A lone tryptophan, set in a strand and with several arginines nearby, marked the binding site on the target, a bacterial mechanosensitive ion channel MscS domain-containing protein.

Target sequence: MTINIDTLSEDELVDLNRRIVERLRFLQHMRAHKQMLEFRVGDRVTFQGDGRGTVEGMLTRYNRRTVTIVTDDGRQWNVSPSLLSRVTAAGKEPHASSNVIRLK

Starting antibody Fv: VH: EVQLVQSGAEVKKPGSSVKVSCKASGGNFRNYPISWVRQAPGQGLEWMGVIFIKDRYTDYAQKFQGRVTITADESTSTAYMELSSLRSEDTAVYYCARPLTPDINDGLYYWGQGTLVTVSS VL: NFMLTQPHSVSESPGKTVTISCTRSSGSIGSSNVQWYQQRPGSAPTTVIYRNSERASGVPDRFSGSIDSSSNSASLTISGLKTEDEADYYCQSLDIPDDEYVFGGGTKLTVL

All structures and binding effects were computed predictions, not experimental measurements. Numbering is sequential along each chain; HC and LC mark the antibody's heavy and light chains, and residues without a prefix belong to the target.

In the starting model, the first working design, CDR-H3 lay along the strand bearing Trp77 and Asn78, while CDR-H2 and CDR-L3 met the loop from Arg64 to Thr66.

## Mutant 1: LC 99

LC p.Asp99Thr, in CDR-L3, left predicted binding about the same. The aspartate had hydrogen-bonded to Arg65 and Thr66, whereas threonine only rested against Arg65. Those bonds apparently gave little net benefit, and the starting design was retained.

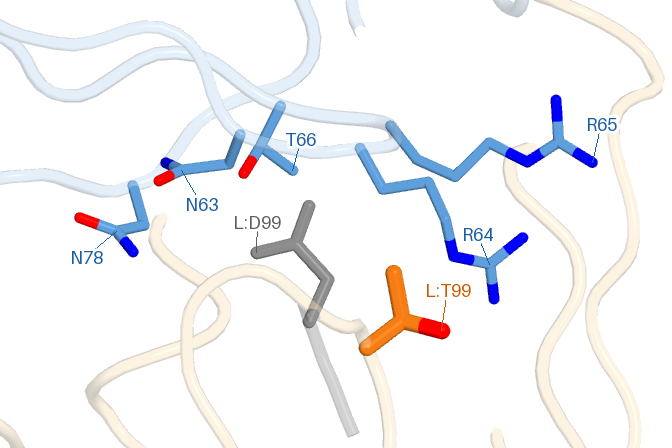
LC p.Asp99Thr near Arg65 and Thr66, with the old side chain gray, the new one orange and target residues blue. Only one of the repeated predictions is pictured each time, with dashes for its possible hydrogen bonds; only those that persist from model to model count as bonds in the text.

## Mutant 2: HC 102 and 103

Together, HC p.Pro102Val and HC p.Asp103Ser in CDR-H3 were predicted to stabilize the complex. Valine kept proline's contact with Leu83, reached Phe47 and Gly49, and formed a backbone hydrogen bond with Gly49. Serine gave up a salt bridge to Arg75 but still met Trp77 and the Asn78 backbone. Broader nonpolar packing may have outweighed the lost charge pair, although neither mutation was tested alone. This became the working design.

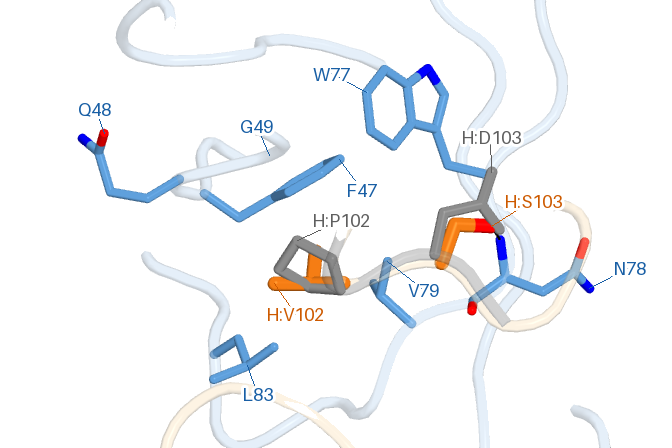
HC p.Pro102Val and HC p.Asp103Ser with Phe47, Gly49, Trp77 and Leu83.

## Mutant 3: LC 98

Computed binding held steady with LC p.Asp98Ser, which was not kept. Serine lost the salt bridge to Arg25 and merely grazed Arg64, suggesting that this CDR-L3 charge was dispensable.

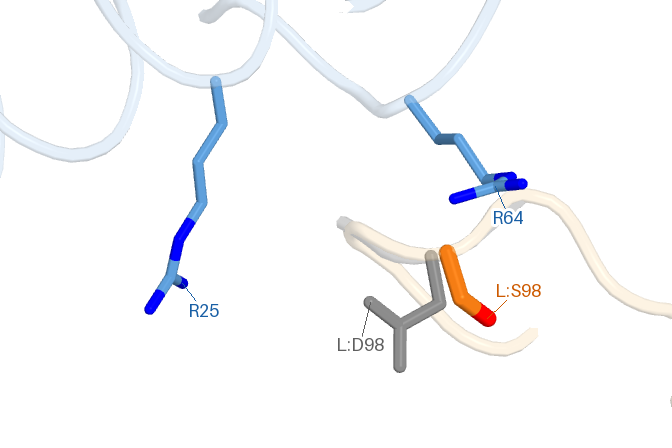
LC p.Asp98Ser with Arg25 and Arg64.

## Mutant 4: HC 57 and 102

Combining HC p.Tyr57Ser with HC p.Val102Asn made little difference in silico, and the working design stood. Serine lost the ring's packing against His29 and Arg65 but still hydrogen-bonded to Arg65. Asparagine lost contact with Phe47 while bonding to the Gln48 and Gly49 backbone, so polar contacts may have offset lost packing.

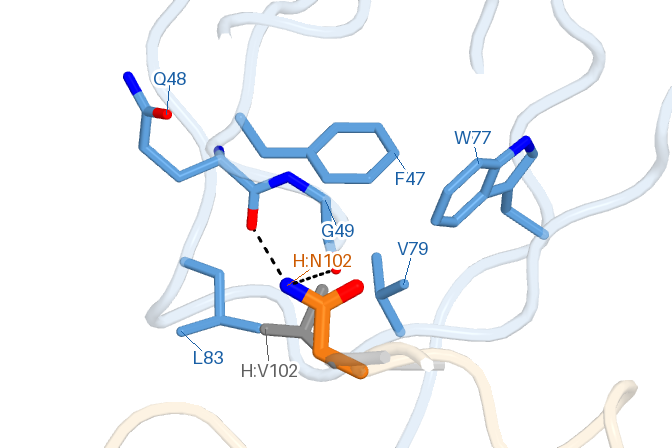
HC p.Val102Asn beside Phe47, Gln48 and Gly49.

## Mutant 5: HC 103 and 104

With HC p.Ser103Asn and HC p.Ile104Pro, predicted binding was much weaker. Asparagine added a bond to the Gln76 backbone, but proline lost isoleucine's contact with Thr66 and its backbone hydrogen bond to Asn78. Neighboring HC Asn105 also let go of the strand. Proline lacks an amide hydrogen, making disrupted backbone pairing a likely cause.

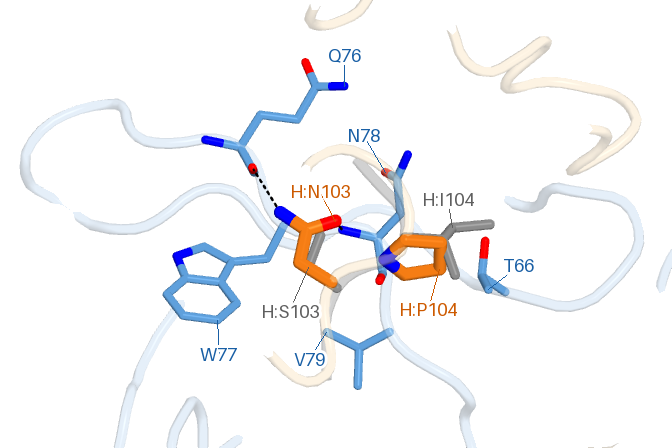
HC p.Ser103Asn and HC p.Ile104Pro with Thr66, Gln76 and Asn78.

## Mutant 6: HC 103 and 104

The pair HC p.Ser103Gly and HC p.Ile104Asp underperformed in silico. Both positions lost their hydrogen bonds to Asn78, and aspartate lay against Trp77 instead of Thr66 and Asn78. HC Asn105 took over the backbone pairing, suggesting that a more flexible, more polar loop had slipped along the strand.

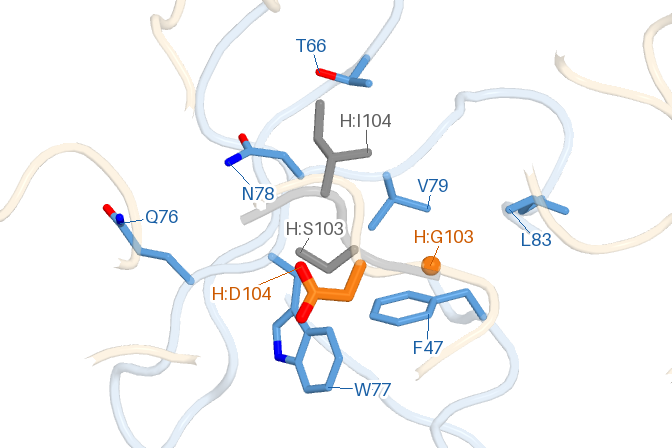
HC p.Ser103Gly and HC p.Ile104Asp near Thr66, Trp77 and Asn78.

## Mutant 7: LC 33

Computed binding went down with LC p.Asn33Thr in CDR-L1. Asparagine had only brushed Gln76, and threonine made no lasting contact. However, the backbone of LC Ser31 lost its hydrogen bond to Gln76, so the asparagine may have helped position its own loop.

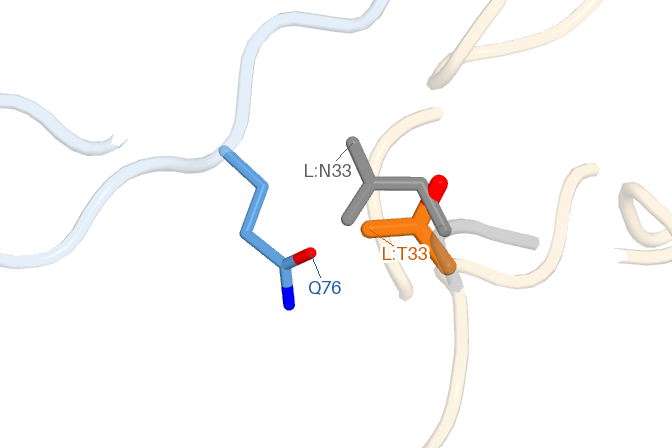
LC p.Asn33Thr with Gln76.

## Mutant 8: HC 57 and LC 99

HC p.Tyr57Asp with LC p.Asp99Tyr was predicted to destabilize the complex greatly. The new aspartate formed a salt bridge with Arg65 and bonded to His29 and His33. The new tyrosine lay against Arg64, Arg65 and Thr66 without the former hydrogen bonds. Since threonine had shed those bonds harmlessly, tyrosine's bulk was a more plausible problem, though the HC mutation could have contributed.

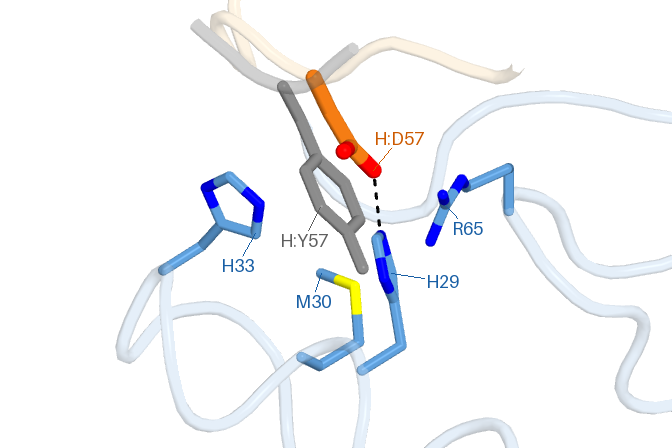
HC p.Tyr57Asp among His29, His33 and Arg65.

## Mutant 9: HC 55 and 103

The mutant carrying HC p.Asp55Phe and HC p.Ser103Val was far inferior by the score. Aspartate had hydrogen-bonded to Ser80 and Ser82, and serine to the Asn78 backbone. Nonpolar side chains cannot supply such bonds, but the mutant could not be placed reliably, leaving this explanation tentative.

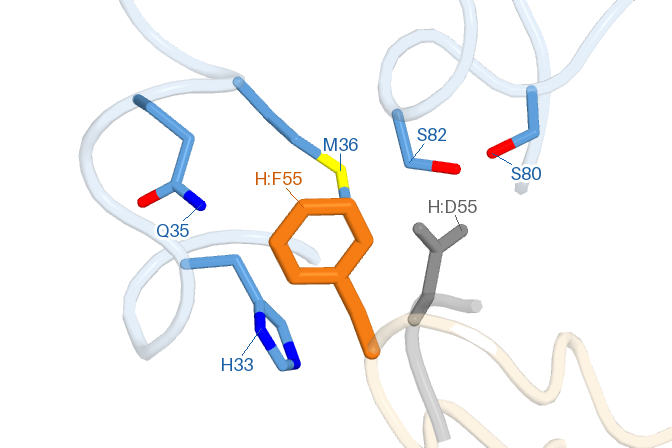
HC p.Asp55Phe with His33, Ser80 and Ser82.

## Mutant 10: HC 103 and LC 53

Predicted binding was weaker after HC p.Ser103Asp and LC p.Ser53Asn. Aspartate recovered the Arg75 salt bridge, while HC Thr101 left Trp77 and HC Val102 lost its backbone bond to Gly49. LC position 53 had no persistent target contact before or after. This suggested, without proving, that serine suited HC position 103 better than aspartate.

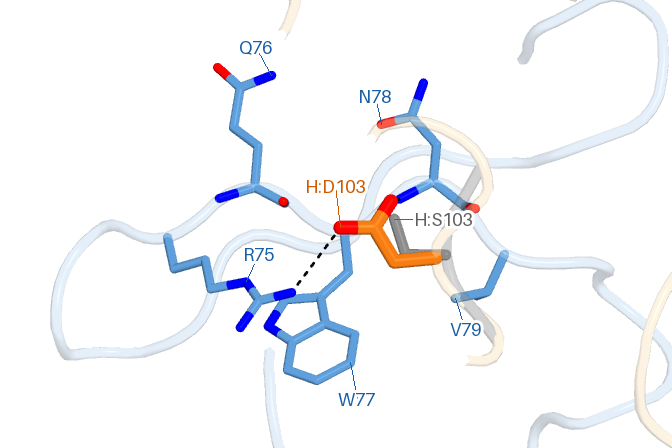
HC p.Ser103Asp beside Arg75, Trp77 and Asn78.

## Mutant 11: HC 52 and LC 99

When HC p.Phe52Gln accompanied LC p.Asp99Tyr, computed binding fell sharply. Both original residues had contacted Arg65 and Thr66, so the pair may have disturbed that loop's contacts with both chains. The modelled arrangement was too uncertain to assign new contacts.

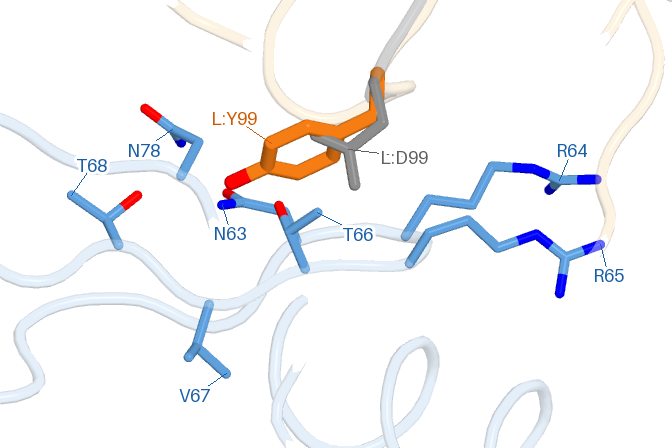
LC p.Asp99Tyr, superimposed on the earlier design's pose, near Arg64, Arg65 and Thr66.

## Mutant 12: HC 52

HC p.Phe52Tyr, in CDR-H2, outperformed the working design in silico and replaced it. The ring stayed against Arg65 and Thr66 but left Ser80. Nearby, HC Asp55 gained a salt bridge to Arg65, and the HC Arg56 backbone bonded to Arg31. The added hydroxyl may have resettled CDR-H2 favorably, even though HC Val102 lost its contacts with Gly49.

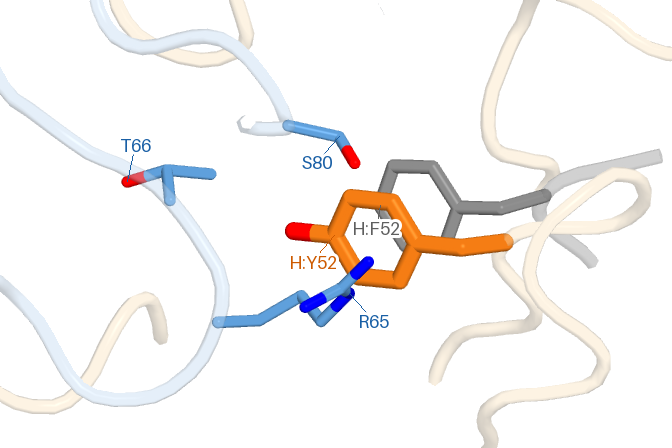
HC p.Phe52Tyr with Arg65, Thr66 and Ser80.

## Mutant 13: HC 52 and 104

The reversion HC p.Tyr52Phe, joined by HC p.Ile104Pro, made predicted binding far weaker. Phenylalanine regained Ser80, while proline again lost Thr66 and the backbone bond to Asn78. Undoing the tyrosine presumably cost something, but the resemblance to mutant 5 also implicated proline.

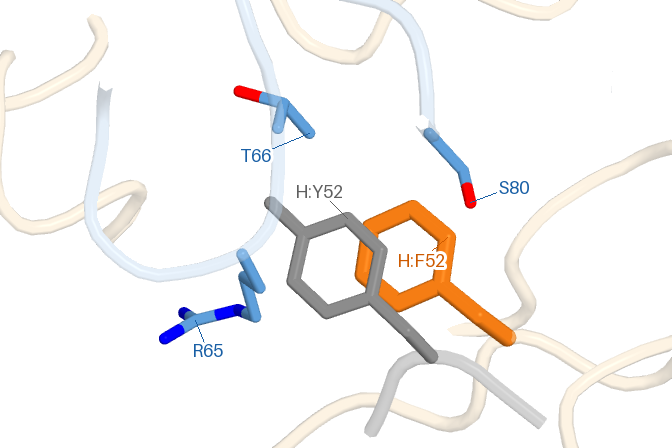
HC p.Tyr52Phe with Arg65, Thr66 and Ser80.

## Mutant 14: HC 32

HC p.Tyr32Leu, in CDR-H1, was roughly equal by the score and was not adopted. Tyrosine had bonded to Asp50 in the starting model but no longer engaged the target in the working design, and neither did leucine.

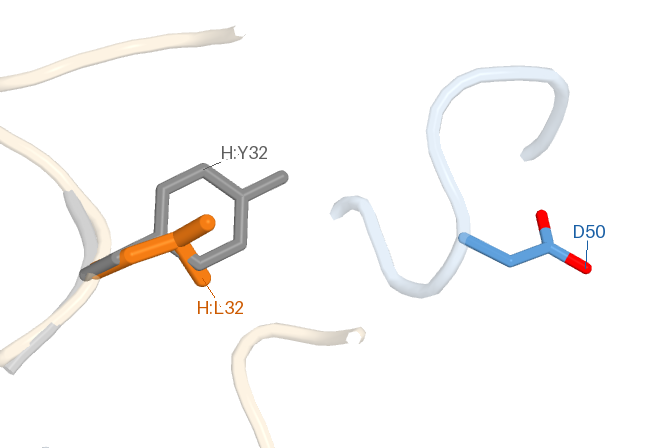
HC p.Tyr32Leu with Asp50.

## Mutant 15: HC 100

Computed binding scarcely moved with HC p.Leu100Arg in CDR-H3, so leucine stayed. Leucine had no stable target contact, and arginine only skimmed Asp50, forming no salt bridge despite their opposite charges.

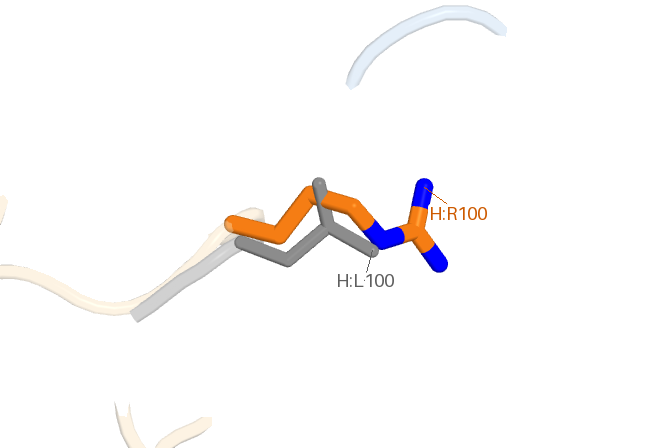
HC p.Leu100Arg, with no target residue close enough to be drawn.

## Mutant 16: HC 32

HC p.Tyr32Trp was predicted to leave the complex about as stable as before and was set aside. Like tyrosine and leucine, the larger ring found no lasting partner, suggesting that size mattered little here.

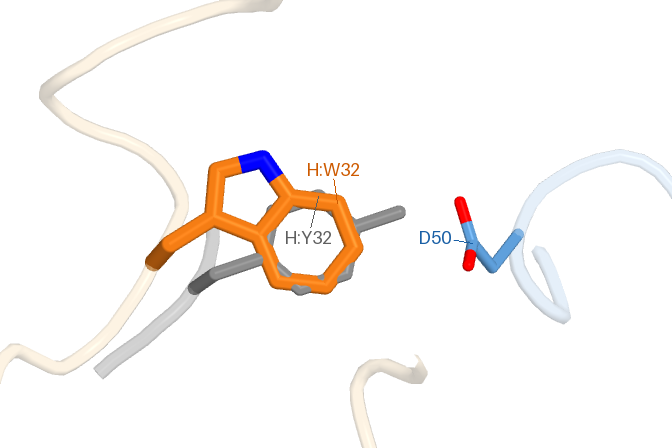
HC p.Tyr32Trp with Asp50.

## The resulting design

Mutant 12 was the best overall, carrying HC p.Phe52Tyr, HC p.Pro102Val and HC p.Asp103Ser. Its predicted binding was far stronger than that of the starting Fv, and its interface was modelled with moderate confidence.

Final sequence: VH: EVQLVQSGAEVKKPGSSVKVSCKASGGNFRNYPISWVRQAPGQGLEWMGVIYIKDRYTDYAQKFQGRVTITADESTSTAYMELSSLRSEDTAVYYCARPLTVSINDGLYYWGQGTLVTVSS VL: NFMLTQPHSVSESPGKTVTISCTRSSGSIGSSNVQWYQQRPGSAPTTVIYRNSERASGVPDRFSGSIDSSSNSASLTISGLKTEDEADYYCQSLDIPDDEYVFGGGTKLTVL

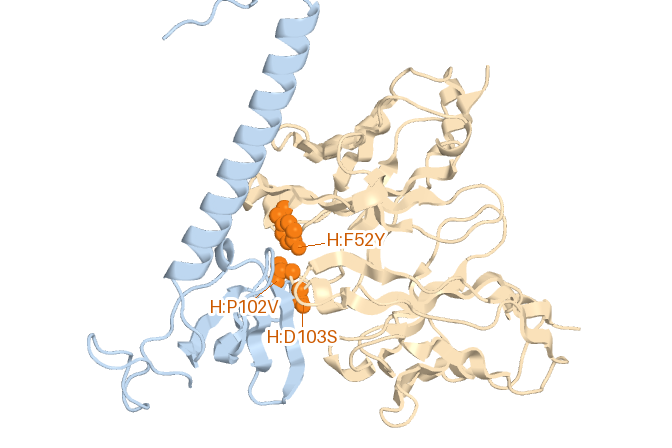
The whole final complex, with the target pale blue, the binder pale orange and side chains differing from the start as orange spheres.

The predictions favored a CDR-H3 that paired backbone to backbone with Asn78. The preferred arrangement had isoleucine at HC 104 against Thr66, a small polar serine at HC 103 beside Trp77, and valine at HC 102 against Phe47 and Leu83, although asparagine was tolerated there in one double mutant. Around Arg65, they favored an aromatic ring at HC 52, preferably tyrosine, with aspartate at HC 55 and a compact polar residue at LC 99. Asparagine was preferred to threonine at LC 33.

The substitutions to avoid, each seen only in double mutants, were proline or aspartate at HC 104, tyrosine at LC 99, glutamine at HC 52, and nonpolar residues at HC 55 and 103. Despite the site's many arginines, an added salt bridge did not reliably raise predicted binding; the models more consistently favored preserved packing and an intact pairing with the strand.